The target is core protein p15 from a gammaretrovirus: MGQTITTPLSLTLDHWSEVRARAHNQGVEVRKKKWITLCEAEWVMMNVGWPREGTFSLDNISQVEKKIFAPGPYGHPDQVPYITTWRSLATDPPSWVRPFLPPPKPPTSLPQPHSPQP

The starting design is a helical minibinder of 87 residues: SSNDDDDELEEDKEFKEAMRRYLKKQYRRMLEFEKELKKQKKPSEDNPESRAKYLKDKKFLKAWVKEFGEDMKLYKKLVKELKKKKQ

Here is the predicted structure of the unmutated complex.
């Protein structure tokens, strides 16, 4: 509580009951201990650039999802409730997440021309 | 040395243990897959679908073992980085 730095992970823990409620509304359950272990260790070990302190970057979340939803014995179906709840915080952010979102991505460098001439 | 263990933060000990548990889980999953692959036995030539599945699964296991080696390297790198932060 004193001089600790707020991280995406610590923020979700400070609002844990809301995180659980969000998961419940999606029809799933998440446990606090597993939430911590996945974020700090297992998703880090997936070697996709996930930071130990967590992130709300949709790119990082998507890379973890690719590992979790991998077919057959590669997949981690037990982690689906956790990554989907984490994604929902980034895509439908509550007020306490919004200041910690990464900036919006710029438009793609090659927008489709629509054109007629101006 | 034995004295270095006394200086390790509890948070770092839990982090290392969680990484080890992940690696043990992946290793056990690989062993279970290998066990199921052995139950398929080398397929007879009169069932090409079973043979194709067996060969596909064998290549898959080989690739998974290679990936696990990279995961072990990542673990060693991360543990080394924790020790550097103490210096």
């Amino acid at each position: 509580m004193g001089q600790t730095i707020t991280t995406p992970l610590s923020l979700t823990l400070d609002h844990w009951s809301e995180v659980r409620a969000r998961a419940h509304n999606q029809g799933v359950e998440v446990r606090k201990k597993k939430w911590i272990t996945l974020c700090e260790a297992e998703w880090v070990m997936m070697n996709v650039g996930w930071p130990r302190e967590g992130t709300f970057s949709l790119d990082n979340i998507s890379q973890v999802e690719k590992k979790i939803f991998a077919p057959g014995p590669y997949g981690h179906p037990d982690q689906v409730p956790y990554i989907t709840t984490w994604r929902s915080l980034a895509t439908d952010p509550p007020s306490w997440v919004r200041p910690f979102l990464p900036p919006p991505k710029p438009p793609t460098s090659l927008p489709q021309p629509h054109s007629p001439q101006p | 040395s034995s004295n270095d263990d006394d200086d390790e933060l509890e948070e770092d000990k839990e982090f290392k243990e969680a990484m080890r548990r992940y690696l043990k889980k992946q290793y056990r999953r690989m062993l279970e897959f290998e066990k199921e692959l052995k139950k398929q036995k080398k397929p007879s030539e009169d069932n090409p679908e079973s043979r194709a599945k067996y060969l596909k699964d064998k290549k898959f296991l080989k690739a998974w073992v290679k990936e696990f080696g990279e995961d072990m390297k990542l673990y060693k790198k991360l543990v080394k980085e924790l020790k550097k932060k103490k210096q």

The site on the target has two neighbouring parts. One is a helix that displays hydrophobic Ala41 and Met45 among acidic Glu40 and Glu42, with Asn47 and Arg52 in the loop that follows. The other is a loop running from Pro73 to His76, with Lys67 nearby. The binder meets them with its second and third helices. Every structure and binding outcome here comes from computation, and none is measured.

## Variant 1: E11S/F60L

E11S/F60L is expected to strengthen the complex greatly compared with the starting design. Binder Glu11, in helix 2, sits close to the like charge of target Glu40 and makes a backbone hydrogen bond to target Arg52. Serine is neutral and only grazes Arg52 in this model. In helix 3, binder Phe60 rests against target Pro73 and Tyr74, while the smaller leucine keeps just Tyr74.

Relief of charge repulsion is a plausible reason for the gain, though either substitution could contribute. Both carry forward into the running best.

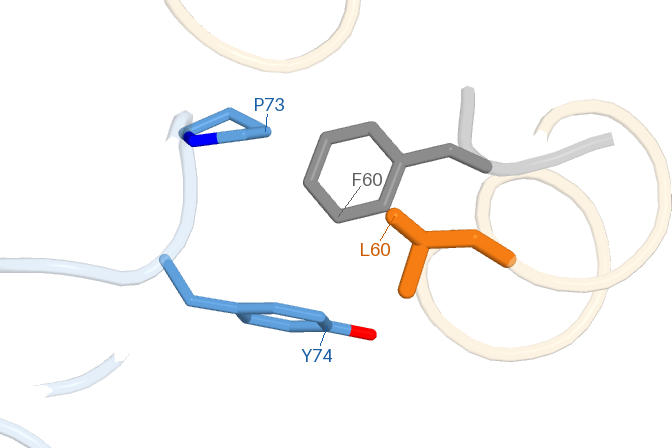
F60L beside target Pro73 and Tyr74, with the old side chain in gray, the new one in orange and target residues in blue. These views use one predicted model apiece and draw its polar contacts as dashes; the text goes by what most predictions agree on, which may be fewer bonds.

## Variant 2: A18L/M19I

Put simply, A18L/M19I is predicted to make the binder stick far less tightly. In helix 2, Leu18 presses against target Thr37 and Ala41, which alanine hardly reaches. Binder Ile19 keeps methionine's contact with target Met45 and adds Ala41, but binder Leu23 loses its hold on Met45. The bulkier leucine or the branched isoleucine may stop the helices from settling together, despite the added local contact.

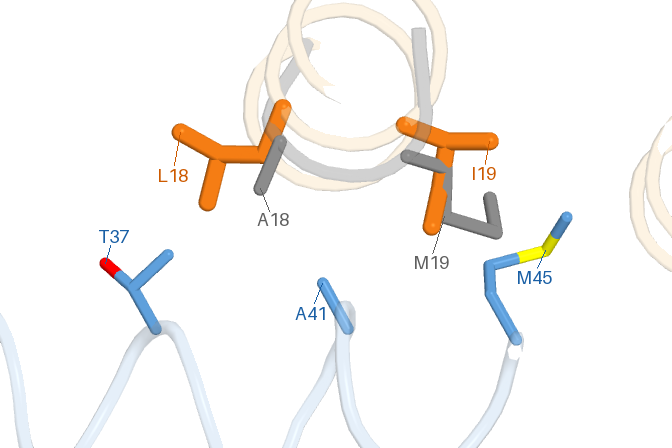
A18L and M19I beside target Thr37, Ala41 and Met45.

## Variant 3: K25R/D71E

Relative to the running best, K25R/D71E gives a better predicted binder. Binder Arg25 preserves lysine's salt bridge to target Glu42. Binder Asp71 only brushes target Met45 and Asn47, whereas glutamate, one carbon longer, lies against Met45.

Elsewhere, binder Tyr22 gains contact with target Met46, and binder Arg29 now leans on target Tyr74 and hydrogen bonds to its backbone. The pair seems to improve the fit across both parts of the site, and both substitutions are kept.

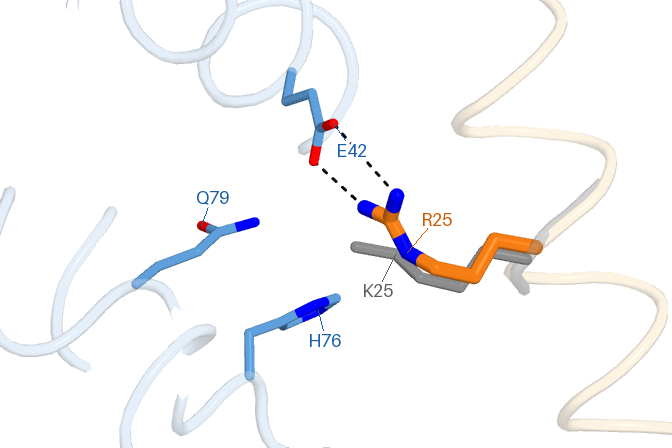
K25R with target Glu42, His76 and Gln79.

## Variant 4: F15E/Y75F

The F15E/Y75F variant is modelled to bind less strongly than the running best. Binder Phe15, in helix 2, covers target Glu40, Ala41 and Arg52. Glutamate gains a salt bridge to Arg52, but gives up Ala41 and brings a negative charge close to Glu40. Binder position 75 touches target Met45 with either ring, and binder Arg29 stops leaning on target Tyr74. The new salt bridge probably fails to repay the repulsion and lost packing, although Y75F may share the blame.

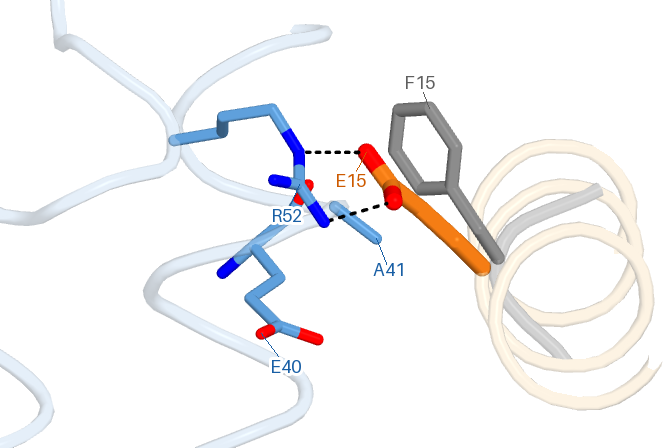
F15E with target Glu40, Ala41 and Arg52.

## Variant 5: R29I/E67I

The R29I/E67I substitutions sharply reduce predicted affinity. In the running best, binder Arg29 reaches from helix 2 to hydrogen bond with target His76 and the backbone of Pro73, Tyr74 and Gly75. Binder Glu67, in helix 3, forms a salt bridge with target Lys67. The variant cannot be placed reliably on the target, so its contacts are unknown. An isoleucine side chain can make none of these polar bonds, which is the likely trouble.

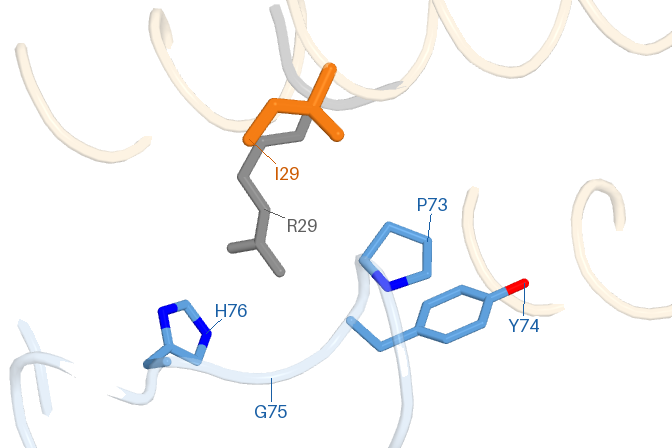
R29I laid onto the earlier design's pose, beside target Pro73, Tyr74, Gly75 and His76.

## Variant 6: R21S/Q26F

R21S/Q26F is expected to weaken the complex severely. Both positions lie in binder helix 2, where Arg21 only skims target Thr37 and Gln26 only skims target His76. No dependable bound arrangement emerges for the variant, and such light contacts do not explain so large a loss.

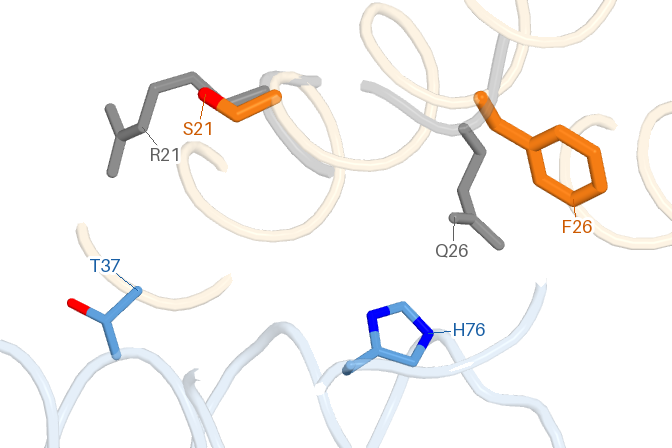
R21S and Q26F laid onto the earlier design's pose, with target Thr37 and His76.

## Variant 7: F15Q/E67W

In plain terms, F15Q/E67W makes the modelled binder stick much less tightly. Glutamine removes the binder ring that spans target Glu40, Ala41 and Arg52. Tryptophan replaces the acidic partner of target Lys67 with a large, uncharged group. How the variant would sit is uncertain, but giving up both interactions plausibly accounts for the drop.

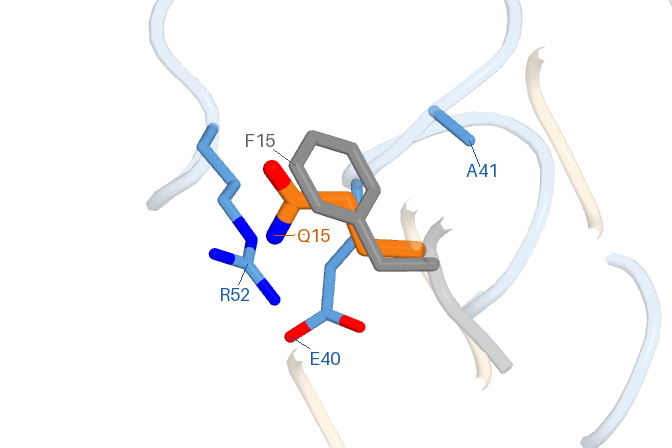
F15Q laid onto the earlier design's pose, beside target Glu40, Ala41 and Arg52.

## Variant 8: E70N

Compared with the running best, E70N gives a roughly equivalent predicted binder. Position 70, in binder helix 3, makes only glancing contact with target Asn47 as either glutamate or asparagine. Its charge appears to matter little, and the running best keeps Glu70.

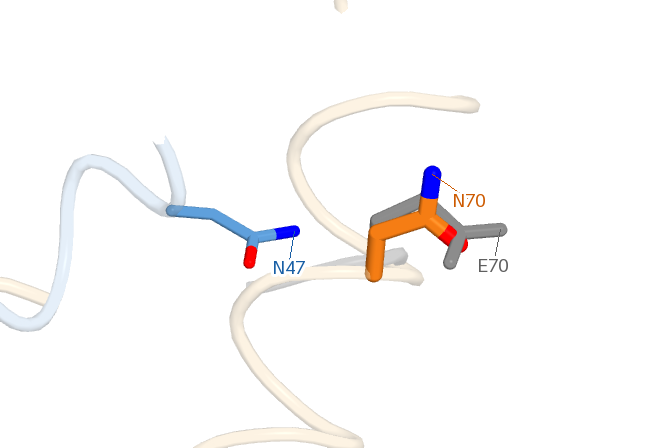
E70N beside target Asn47.

## Variant 9: W64Y/L74N

The W64Y/L74N variant is computed to bind less strongly than the running best. In helix 3, binder Trp64 spans target Pro73 and Tyr74, while the smaller tyrosine reaches only Tyr74. Binder Leu74 nestles against target Met45 and Asn47. Asparagine keeps Asn47 and adds a hydrogen bond to the backbone of target Val44, but loses Met45.

A polar group must shed water to bond across an interface, so the new bond may be too small a return for the lost hydrophobic contact.

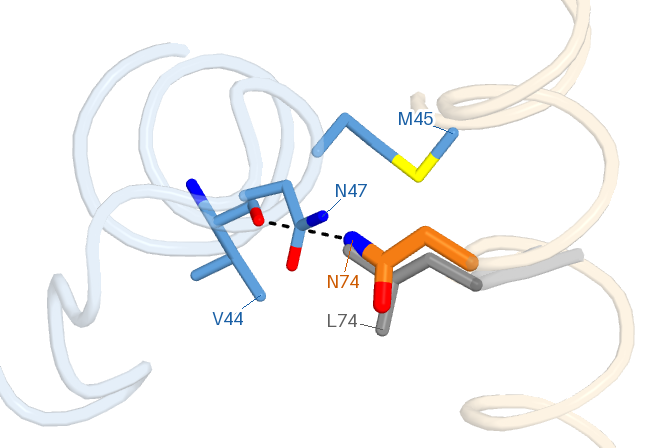
L74N with target Val44, Met45 and Asn47.

## Variant 10: D4A/E67S

The D4A/E67S substitutions reduce predicted affinity. Binder position 4, in helix 1, has no lasting contact with the target before or after. At binder position 67, the salt bridge to target Lys67 becomes a hydrogen bond from serine, and binder Arg29 no longer lies against target Tyr74. Losing the charge pair is the likelier cause, though an effect of D4A cannot be excluded.

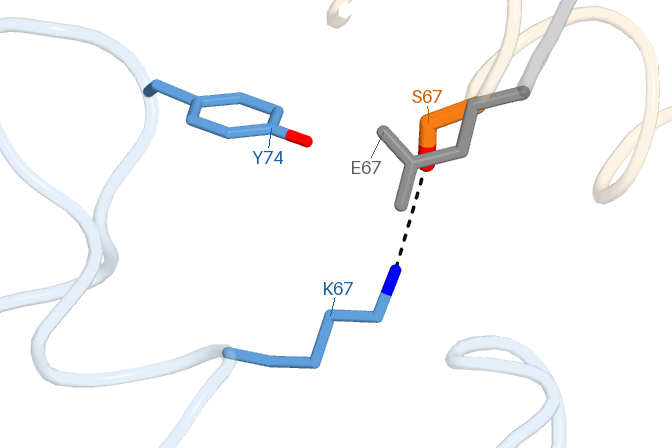
E67S with target Lys67 and Tyr74.

## Variant 11: L60G

L60G is expected to strengthen the complex. Binder Leu60 rests on target Tyr74, which glycine scarcely reaches, and binder Arg29 also loses its packing against that tyrosine. These lost contacts do not explain the gain. One possibility, consistent with the earlier move from phenylalanine to leucine, is that less bulk here leaves more room for the target loop. Gly60 joins the running best.

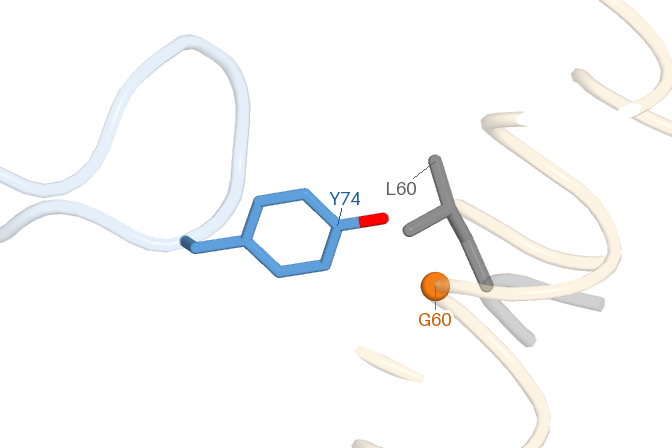
L60G beside target Tyr74.

## Variant 12: Y22H/F33L

Simply put, Y22H/F33L is predicted to loosen the binder's grip greatly. Binder Tyr22, in helix 2, lies across target Glu42, Met45 and Met46. Histidine keeps the first two and hydrogen bonds to Glu42, but loses Met46. Binder Leu33 still contacts target Pro73 and Tyr74 as phenylalanine does, yet binder Trp64 comes away from Pro73. The larger rings may be needed to fill out the hydrophobic contact, though their separate roles are unresolved.

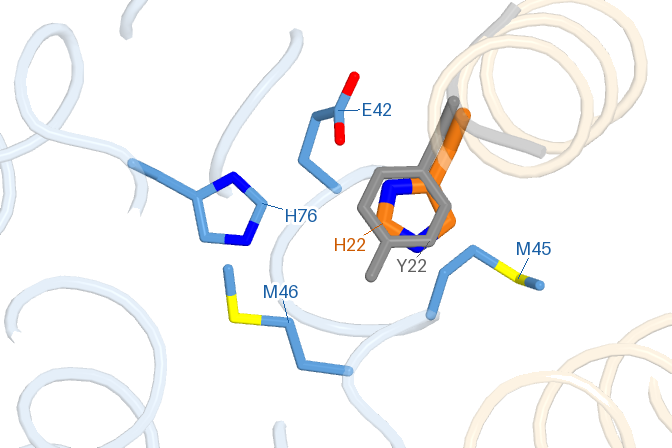
Y22H with target Glu42, Met45, Met46 and His76.

## Variant 13: E10R

Relative to the running best, E10R yields about as good a predicted binder. Position 10, in binder helix 2, makes no persistent target contact with either side chain, which probably explains why even a charge reversal is tolerated. The substitution is not carried forward.

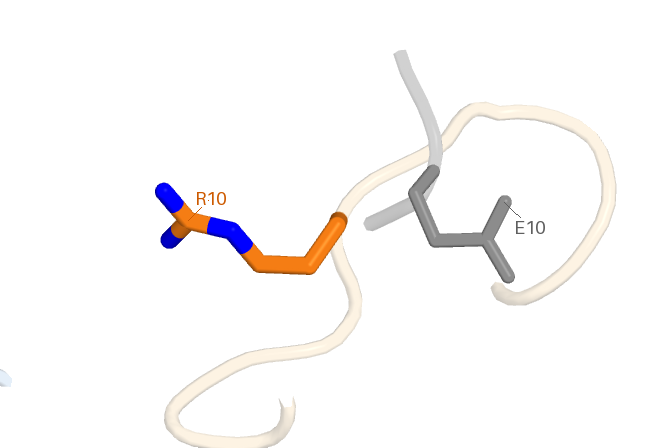
E10R, with no target residue close enough to be drawn.

## Variant 14: F15Y/R25S

The F15Y/R25S variant is predicted to bind far less strongly than the running best. Tyrosine adds a hydroxyl to the binder ring facing target Glu40, Ala41 and Arg52, while serine cannot replace the salt bridge from binder Arg25 to target Glu42. The variant has no trustworthy placement on the target. A poorly accommodated hydroxyl, the missing charge or both could be responsible.

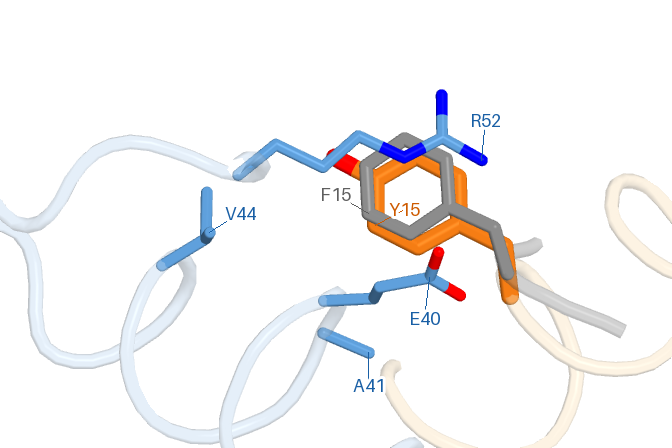
F15Y with target Glu40, Ala41, Val44 and Arg52.

## Variant 15: L23F/L78M

The L23F/L78M substitutions greatly reduce computed affinity. Binder Leu23, in helix 2, sits against target Met45, and binder Leu78, in helix 3, lightly brushes target Val44 and Met45. Both replacements are hydrophobic, yet the variant finds no convincing bound position. Shape may matter here, with phenylalanine perhaps too bulky for the space around Met45.

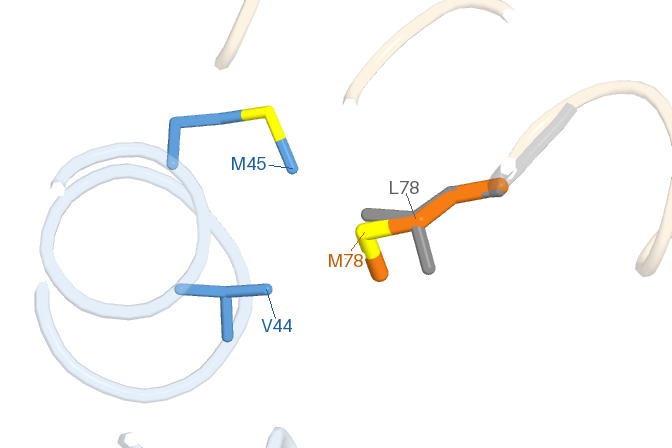
L78M beside target Val44 and Met45.

## Variant 16: Y75R

Y75R is expected to weaken the complex greatly. Binder Tyr75, in helix 3, contacts target Met45, and arginine does too. However, the binder shifts on the target: its Asp12 loses a salt bridge to target Arg52, and its Arg29 loses the hydrogen bond to the backbone of target Tyr74. A flexible, charged side chain seems a poor substitute for a ring beside methionine, with effects that spread across the interface. Tyr75 stays.

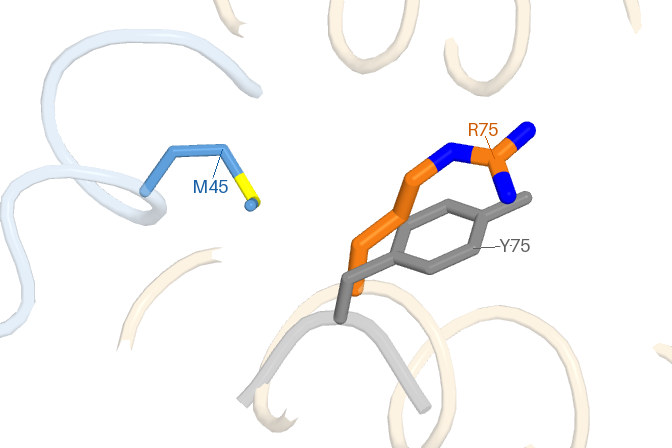
Y75R beside target Met45.

## The final design

The overall best is variant 11: SSNDDDDELESDKEFKEAMRRYLKRQYRRMLEFEKELKKQKKPSEDNPESRAKYLKDKKGLKAWVKEFGEEMKLYKKLVKELKKKKQ

It differs from the start by E11S/K25R/F60G/D71E and is predicted to bind far better, with a confidently modelled interface. In this model binder Ser11 makes a backbone hydrogen bond to target Arg52, while binder Lys85 sits near that same arginine, a possible source of repulsion.

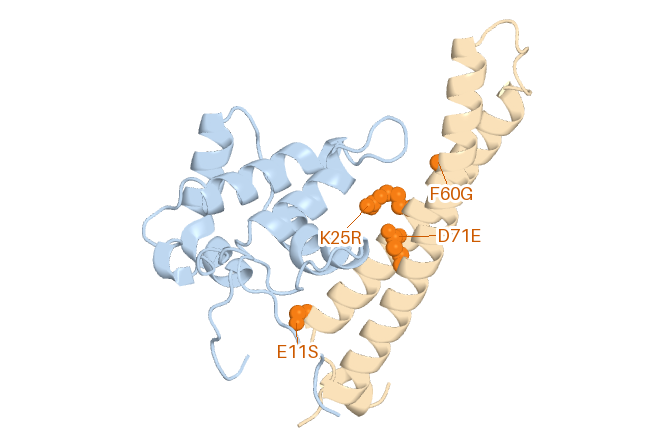
The final complex, with the target in pale blue, the binder in pale orange and the side chains that differ from the start as orange spheres.

## What this target wants

The predictions favor a close-fitting, largely hydrophobic surround for target Met45, supplied by binder Met19, Tyr22, Leu23, Leu74 and Tyr75, with Glu71 alongside. They also favor aromatic cover elsewhere: binder Phe15 over target Glu40, Ala41 and Arg52, and binder Phe33 and Trp64 over target Pro73 and Tyr74. At binder position 60, the smallest residue tried does best.

The favored designs keep binder Arg29 hydrogen bonded to the target loop from Pro73 to His76. They also pair binder Asp12 with target Arg52, binder Arg25 with target Glu42, and binder Glu67 with target Lys67. Binder positions 10 and 70 tolerate the changes tried.

Most substitutions come in pairs, so individual preferences remain inferences. With that limit, the predictions argue against placing acids near target Glu40, removing salt bridges, shrinking the rings at binder positions 22, 33 and 64, or trading hydrophobic contact for a hydrogen bond. Around target Met45, they favor keeping the existing hydrophobic shapes and avoiding arginine at binder position 75.